An arginine on a loop of our target offers a binder three things at once: a positive charge, a long aliphatic stem and a backbone open to hydrogen bonding. The target is a mycothiol-dependent maleylpyruvate isomerase metal-binding domain-containing protein from Kutzneria.

Here is its sequence, possibly a single domain: MDVMDEFDLVAEQAQRVISAVGPEQFALPSPCAGWDVRRVVDHLVSGHLVFAAIVSEGPGPDRVADHLGERPAEAFGRAVGAFRAAATAPGALAGRYPTPIGPRPGEFLVHMRVNEMLAHGWDVAAATGQPTDLVPELAERALAMWQARLAEVGRPEGGPFAAERPAPPGATAADRLAAFLGREVPPTG

Our starting binder is this nanobody: QVQLVESGGGSVQAGGSLRLSCAASGSTDRIEANGWFRQAPGKEREGVAALRLGEAFFYYADSVKGRFTVSLDNAKNTVYLQMNSLKPEDTALYYCAAALGPPLLPFASYFYDYWGQGTQVTVSA

Predicted starting complex, target first:
Amino acid sequence: MDVMDEFDLVAEQAQRVISAVGPEQFALPSPCAGWDVRRVVDHLVSGHLVFAAIVSEGPGPDRVADHLGERPAEAFGRAVGAFRAAATAPGALAGRYPTPIGPRPGEFLVHMRVNEMLAHGWDVAAATGQPTDLVPELAERALAMWQARLAEVGRPEGGPFAAERPAPPGATAADRLAAFLGREVPPTG
Amino acid sequence: QVQLVESGGGSVQAGGSLRLSCAASGSTDRIEANGWFRQAPGKEREGVAALRLGEAFFYYADSVKGRFTVSLDNAKNTVYLQMNSLKPEDTALYYCAAALGPPLLPFASYFYDYWGQGTQVTVSA
Repeated sequence: MDVMDEFDLVAEQAQRVISAVGPEQFALPSPCAGWDVRRVVDHLVSGHLVFAAIVSEGPGPDRVADHLGERPAEAFGRAVGAFRAAATAPGALAGRYPTPIGPRPGEFLVHMRVNEMLAHGWDVAAATGQPTDLVPELAERALAMWQARLAEVGRPEGGPFAAERPAPPGATAADRLAAFLGREVPPTG
Repeated sequence: QVQLVESGGGSVQAGGSLRLSCAASGSTDRIEANGWFRQAPGKEREGVAALRLGEAFFYYADSVKGRFTVSLDNAKNTVYLQMNSLKPEDTALYYCAAALGPPLLPFASYFYDYWGQGTQVTVSA
């Protein structure tokens, strides 16, 4: 599966989850400490817009502005569309962009957006009582990659983030990834 | 608008420890990352430690790995930098910073929208 097929699959599932959030549910607390559901969606939207600007070498979004407005699910869809358009422009995937681990092709930035939607799609689904197993194969692969990285570079210490939590018996790959990233995995209803 | 106020700087002998605090106030709800930077006299400002919210990723400059730890207390809107095993070369003015958008490069000053005034750390041999 090429990287844009993976992006489209995860974006479709994240969109489905976000679109099913009721108006009152956007104020619910999320597994991201200190963030309600609306804030998690805002984080995803902001990230898609910033990365779209990076890939297109254009001006960044107004980072102060509220890009969600009154219809967060529609805003999410527009942000996905903006990033997808930038990433599929000629030369974008093969282009080279600065990252914390050195210059990388545009495919790497697409993978970063995929991972964000996997992690935070889980957060929204968990907070709103929806199924959390958005894309099992990609969650399994992401968990394996993160486990290997931590074995190599060590686990971050301290703070309210990143402390691994136990996953319940029979947990899906998505739930195990969330637990690995420090989320409390709730019992399923 | 976000305001950042550093504290906890001071003088210490090599091998000692200090804990810097960065209290954030104002419209802090949309902060995406926090960073610690330092500038020694006659040198350029450099990133020291950073964290990206949501992903819970921590970043450290090679010169401070294993000695410095960044952490966040969400209830107090305060970011900390615990500095252990201090060396004279850690002497610098330390700044905290906050970003409203995710910083692709966590040590690039360009990505940070708000900055504190700095707190002095002096490590004597």

Numbering runs sequentially along each chain, not by an antibody scheme. Every structure and binding effect here is computed, not measured.

That arginine is target R63, which forms a salt bridge with binder D113 in CDR3. The same binder loop reaches target V50, F51, I54 and P98 to P100. CDR1 hydrogen-bonds to target R39, while CDR2 lies against target W146, P156 and F161. Each step modifies the parent sequence, meaning the best design so far.

## Step 1: Positions 56, 100 and 101

We begin with A56I/L100E/G101L, a large predicted loss. In the parent sequence, binder A56 rests on target F161, L100 meets target R63 and V64, and G101 grazes R63. The variant cannot be placed reliably, so contacts cannot tell us which substitution is responsible.

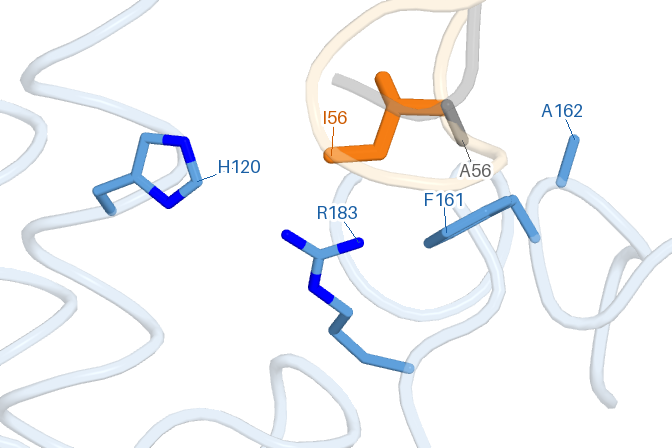
A56I overlaid on the parent pose near target H120, F161 and R183, with the old side chain gray, the new one orange and target residues blue. Dashes in these pictures mark polar contacts in a single prediction; the text goes by what most predictions agree on, which may be fewer bonds.

## Step 2: Position 101

G101L alone is predicted to boost binding. Where glycine only brushes target R63, leucine nestles against V50, P61 and R63, probably filling a largely nonpolar gap. Binder Y110 and F111 also gain backbone hydrogen bonds to target R63. We carry G101L forward, and the previous loss points toward A56I, L100E or their combination with it.

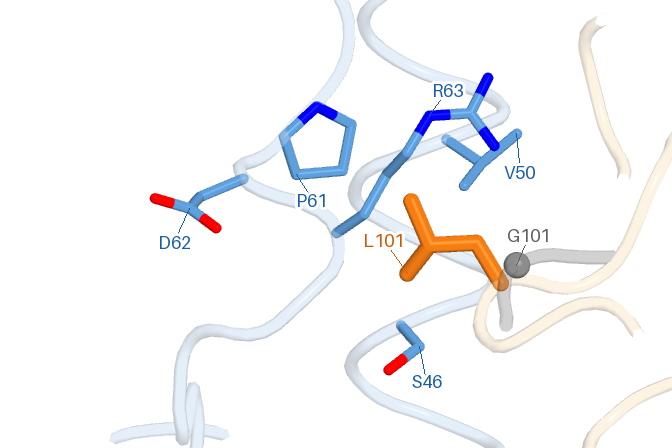
G101L among target V50, P61 and R63.

## Step 3: Position 110

With Y110L, the modelled interaction is essentially unchanged. This position gives up its backbone hydrogen bond to target R63, while binder L51 and L72 pick up contacts with target F161, perhaps in compensation. We keep the tyrosine.

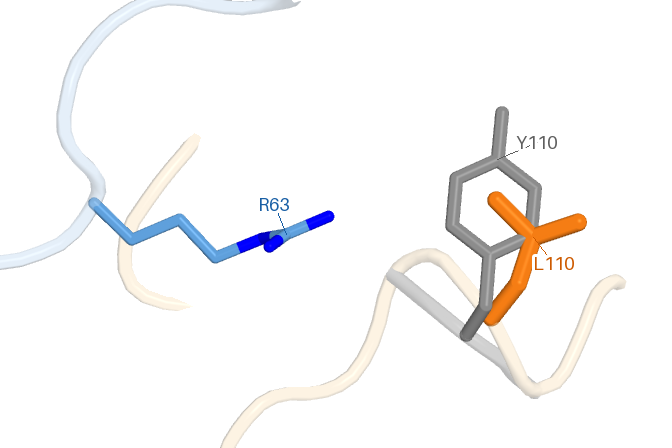
Y110L beside target R63.

## Step 4: Positions 53, 54 and 57

L53A/G54F/F57L gives a much poorer predicted binder. Binder residue 53 leaves target W35 for P160. The new F54 takes over W35 but lacks glycine's backbone hydrogen bond to target R183, and residue 57 disengages from target W146 and R149. Binder R30 and L101 lose contacts too, suggesting a wider shift that we cannot pin on one substitution.

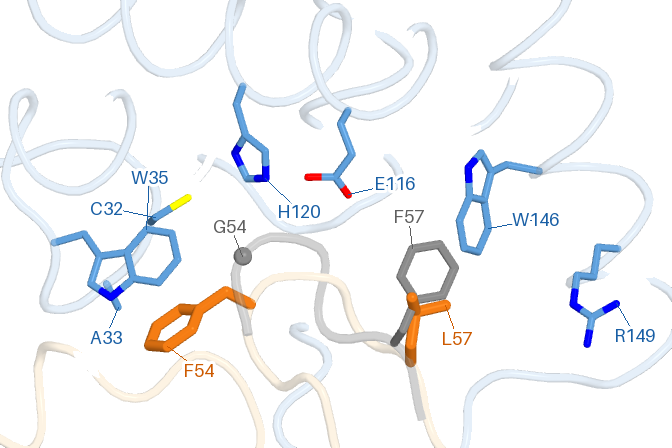
G54F and F57L with target W35, W146 and R149.

## Step 5: Positions 30, 101 and 113

R30V/L101V/D113E is computed to be strongly unfavorable, and no dependable complex emerges. Valine cannot reproduce the hydrogen bonds from binder R30's side chain to the backbone of target V64 and A65. The other substitutions alter the reach of two partners of target R63. Any of these could contribute.

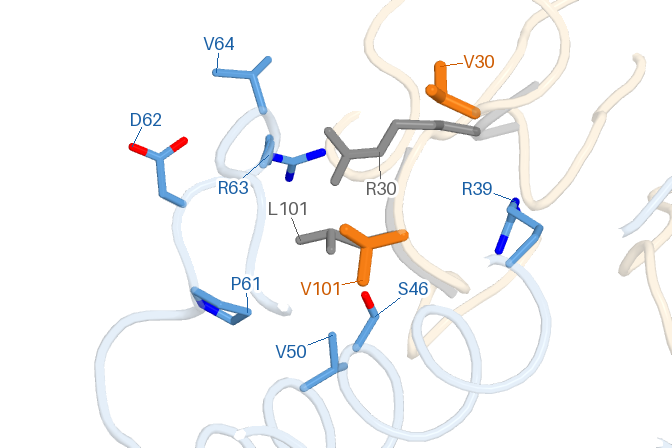
L101V and R30V overlaid on the parent pose near target R39, V50, R63 and V64.

## Step 6: Positions 32, 54 and 57

The modelled interaction gets far weaker with E32T/G54T/F57D. Its geometry is uncertain, so we reason from the parent sequence. There, binder E32 forms a salt bridge with target R39 and a hydrogen bond with H43, G54 bonds through its backbone to target R183, and F57 covers target W146 and R149. Losing the charge pair, crowding the glycine site or putting an acid against tryptophan might each be costly.

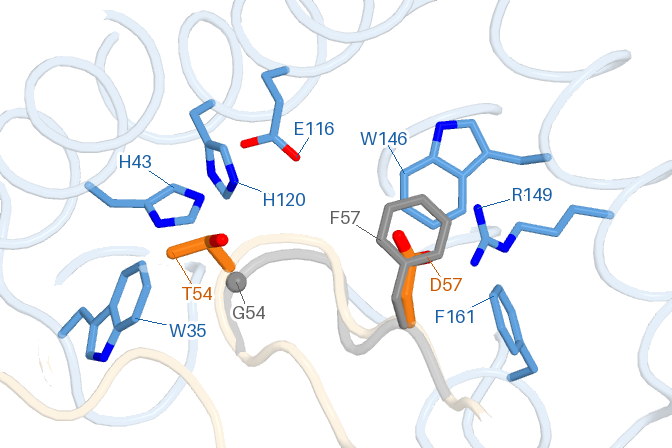
G54T and F57D overlaid on the parent pose near target W35, H43, W146 and R149.

## Step 7: Positions 53, 100 and 104

L53F/L100Q/L104F is a predicted loss. Binder F104 adds target P98 and L109 to leucine's contacts with F51 and I54. However, F53 only skims target W35, and Q100 trades nonpolar contact with target V64 for a hydrogen bond to the R63 backbone. Binder R30 also loses its bond to V64. The added contacts apparently fail to repay those losses.

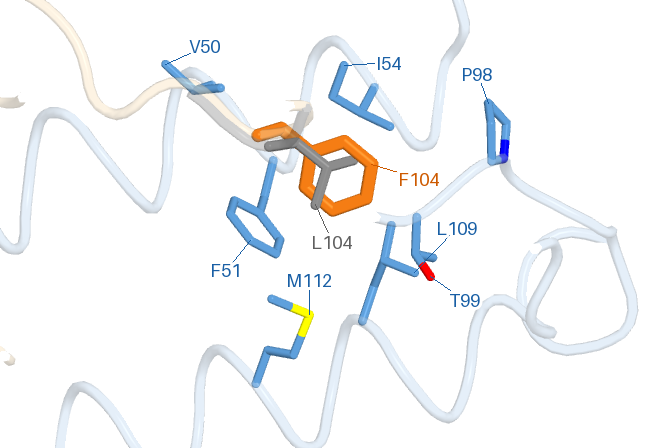
L104F among target F51, I54, P98 and L109.

## Step 8: Positions 53, 56 and 111

L53M/A56G/F111K is a predicted gain. Methionine preserves contact with target W35, and G56, like alanine, hardly meets target F161. Binder K111 retains the backbone hydrogen bond to target R63, despite bringing like charges together. Elsewhere, binder L104 gains target P100 while Y110 loses its bond to R63. A more flexible CDR2 may settle better, but the contacts single out no cause. All three substitutions enter the parent sequence.

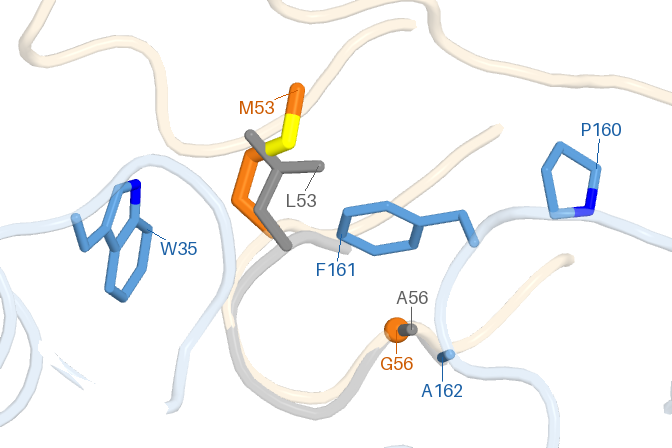
L53M and A56G with target W35, P160 and F161.

## Step 9: Positions 57, 58 and 109

With F57L/F58A/S109P, the modelled interaction gets stronger. Binder L57 holds target W146 and L150 while releasing R149, and A58 still reaches target P156. Binder L51 and T69 gain target P156 and E157, respectively, so smaller side chains may allow a closer approach. Position 109 makes no lasting contact either way, though proline could stiffen CDR3. We carry all three forward. Notice that F57L also appears in step 4, with different companions and the opposite outcome.

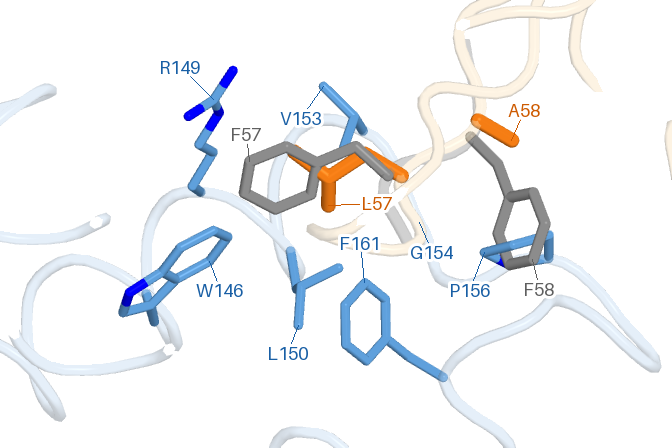
F57L and F58A with target W146, L150 and P156.

## Step 10: Positions 54, 56 and 111

G54R/G56S/K111D is predicted to diminish binding sharply, leaving no trustworthy pose. Binder G54 lies lightly against target W35, H43, H120 and R183, among others, so arginine may be too bulky there. We cannot separate that from the changes beside target F161 and R63.

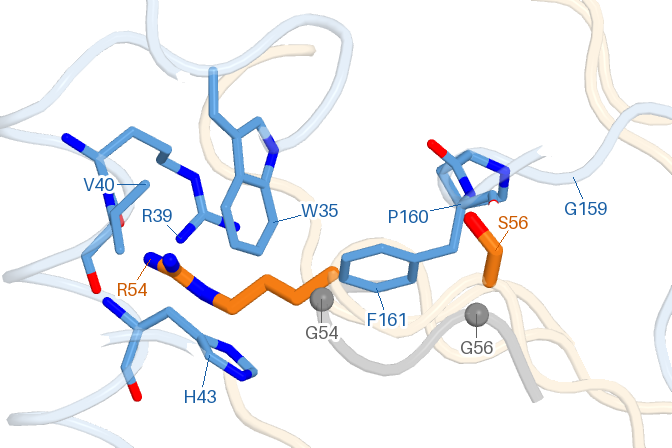
G54R and G56S overlaid on the parent pose near target W35, H43 and F161.

## Step 11: Position 53

M53S makes a poorer predicted binder. Serine still meets target W35, but binder R30, T69 and L104 lose contacts with target R39, E157 and P100, respectively. Methionine's long nonpolar chain may seat the nanobody better against the tryptophan ring.

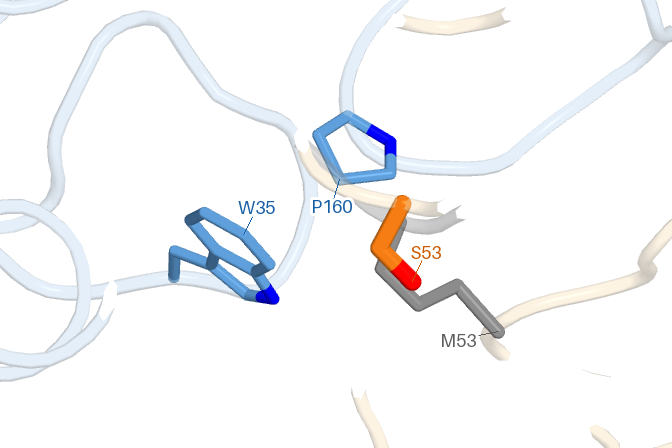
M53S beside target W35 and P160.

## Step 12: Positions 30, 101 and 102

R30K/L101R/P102A brings a large predicted loss. Binder R101 gains a salt bridge with target D42 and bonds to the target backbone, but abandons V50 and P61 and approaches the positive R39. Binder K30 lacks arginine's bonds to target V64 and A65, and A102 lets go of target S46 and V50. The new polar contacts seem a poor exchange.

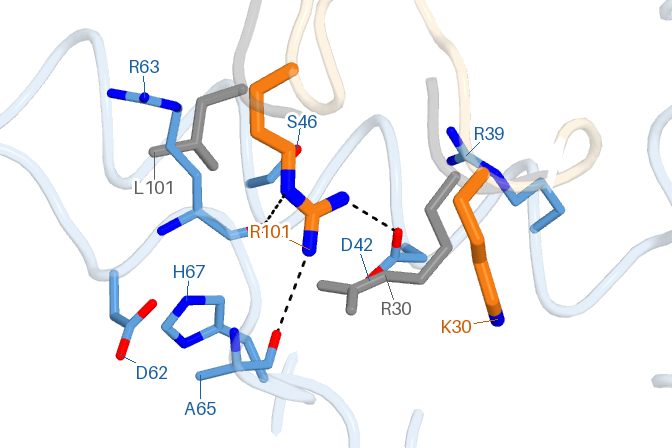
L101R and R30K with target R39, D42, R63 and A65.

## Step 13: Position 111

K111E leaves predicted binding about where it was. The backbone hydrogen bond to target R63 survives the charge reversal, suggesting that the main chain matters most here. Binder P102 and L104 lose target V50 and P100 without evident cost. Lysine stays.

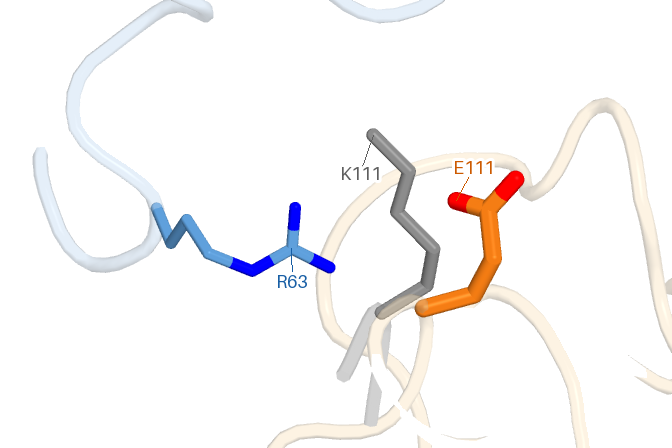
K111E beside target R63.

## Step 14: Position 105

L105F is computed to be unfavorable. Leucine spans target P98, T99 and P100, whereas phenylalanine misses P100. A flat ring probably follows this stretch less well than a branched aliphatic chain.

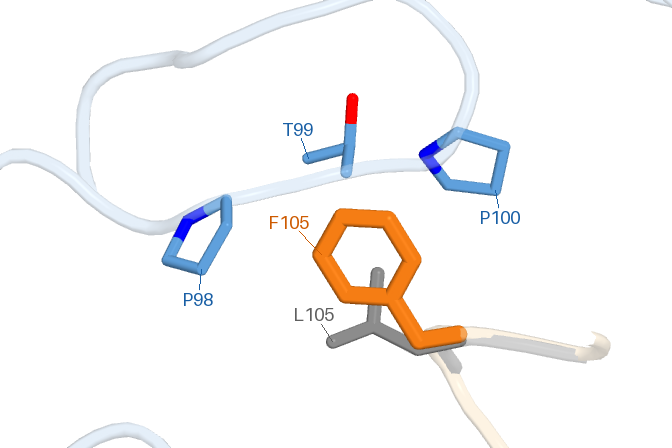
L105F along target P98, T99 and P100.

## Step 15: Positions 31, 101 and 111

For I31V/L101W/K111D, the predicted loss is large. Binder V31 keeps its backbone bond to target R39, W101 adds target S46, L49 and H67, and D111 gains a salt bridge with target R63. Yet binder R30, L104 and L105 lose their holds on target R39, M112 and P100, respectively. Tryptophan's bulk may displace its neighbors, although it is not tested alone.

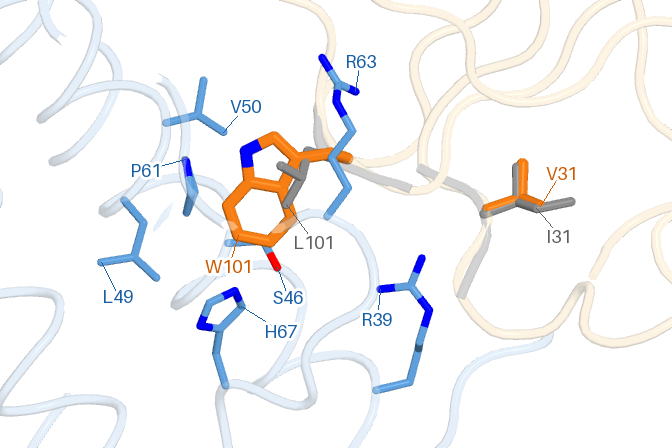
L101W and I31V with target R39, L49, V50 and H67.

## Step 16: Positions 58, 102 and 113

A58Y/P102L/D113Q is predicted to diminish binding. Binder Y58 extends beyond target P156 to G159 and P160 and bonds to the G158 backbone. Meanwhile, residue 102 swaps target S46 and V50 for F51, and Q113 touches target R63 without a salt bridge. That missing charge pair, or the contacts lost by binder L51, E55 and Y59, may outweigh tyrosine's reach.

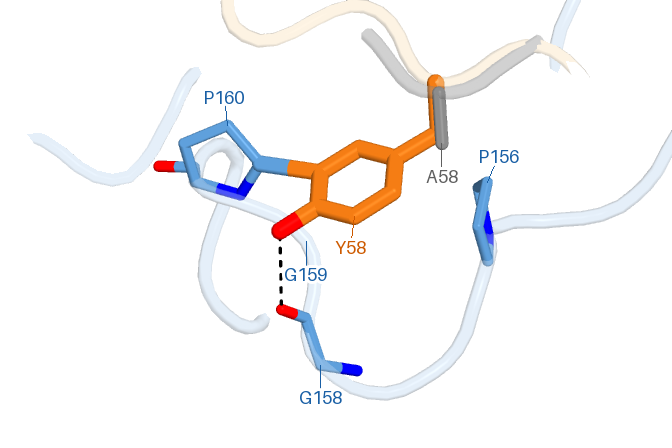
A58Y along target P156, G158, G159 and P160.

## Step 17: Position 53

The modelled interaction gets weaker with M53V. Valine keeps target W35 and adds P160, but binder L104 and L105 both lose target P100. As with serine, a shorter side chain here seems to disturb how CDR3 sits.

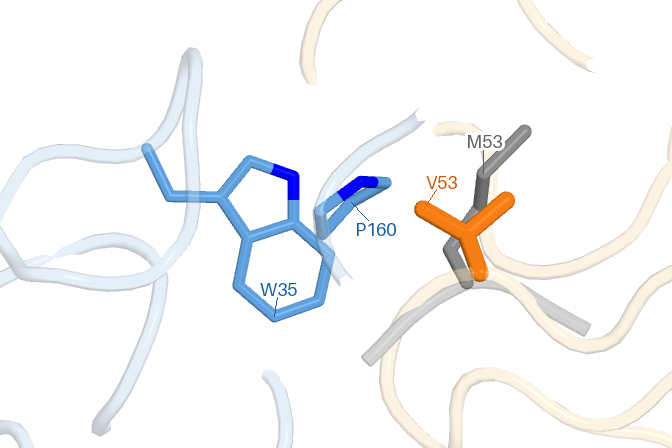
M53V beside target W35 and P160.

## Step 18: Position 57

L57K gives a far poorer predicted binder, with no reliable placement on the target. Leucine lies against target W146 and L150, and burying a charge in that hydrophobic patch is the likely penalty.

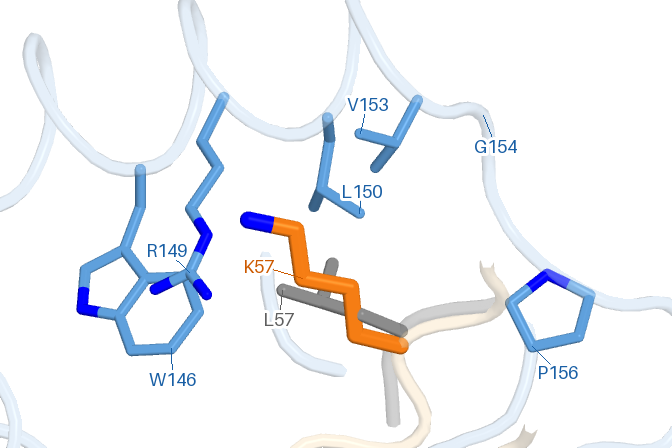
L57K overlaid on the parent pose near target W146, R149 and L150.

## The design and its lessons

The best design comes from step 9. It combines L53M/A56G/F57L/F58A/G101L/S109P/F111K and is a far better predicted binder than the start, with a confidently modelled interface.

Here is its sequence: QVQLVESGGGSVQAGGSLRLSCAASGSTDRIEANGWFRQAPGKEREGVAALRMGEGLAYYADSVKGRFTVSLDNAKNTVYLQMNSLKPEDTALYYCAAALLPPLLPFAPYKYDYWGQGTQVTVSA

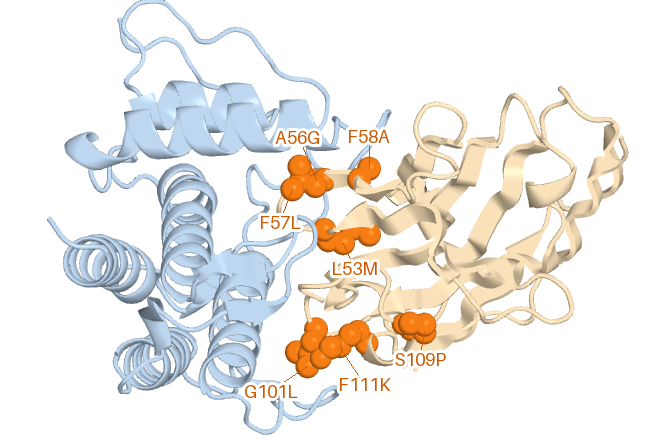
The whole final complex, with the target pale blue, the binder pale orange and side chains that differ from the start as orange spheres.

So what does this target want? The predictions favor nonpolar side chains of moderate size: leucine at binder 101 against target V50, P61 and R63, methionine at 53 against target W35, leucine at 57 against target W146 and L150, and leucine at 105 along target P98 to P100. Single substitutions show that each position matters.

On the less direct evidence of combined substitutions, they favor small residues at binder 54, 56 and 58, and proline at 102. They also favor keeping the polar anchors: binder R30 on the backbone of target V64 and A65, E32 with target R39, and D113 with target R63. Binder position 111 accepts either charge.

The predictions argue against lysine at 57, short side chains at 53 and phenylalanine at 105, and against bulky combinations that add local contacts while loosening the rest of the interface.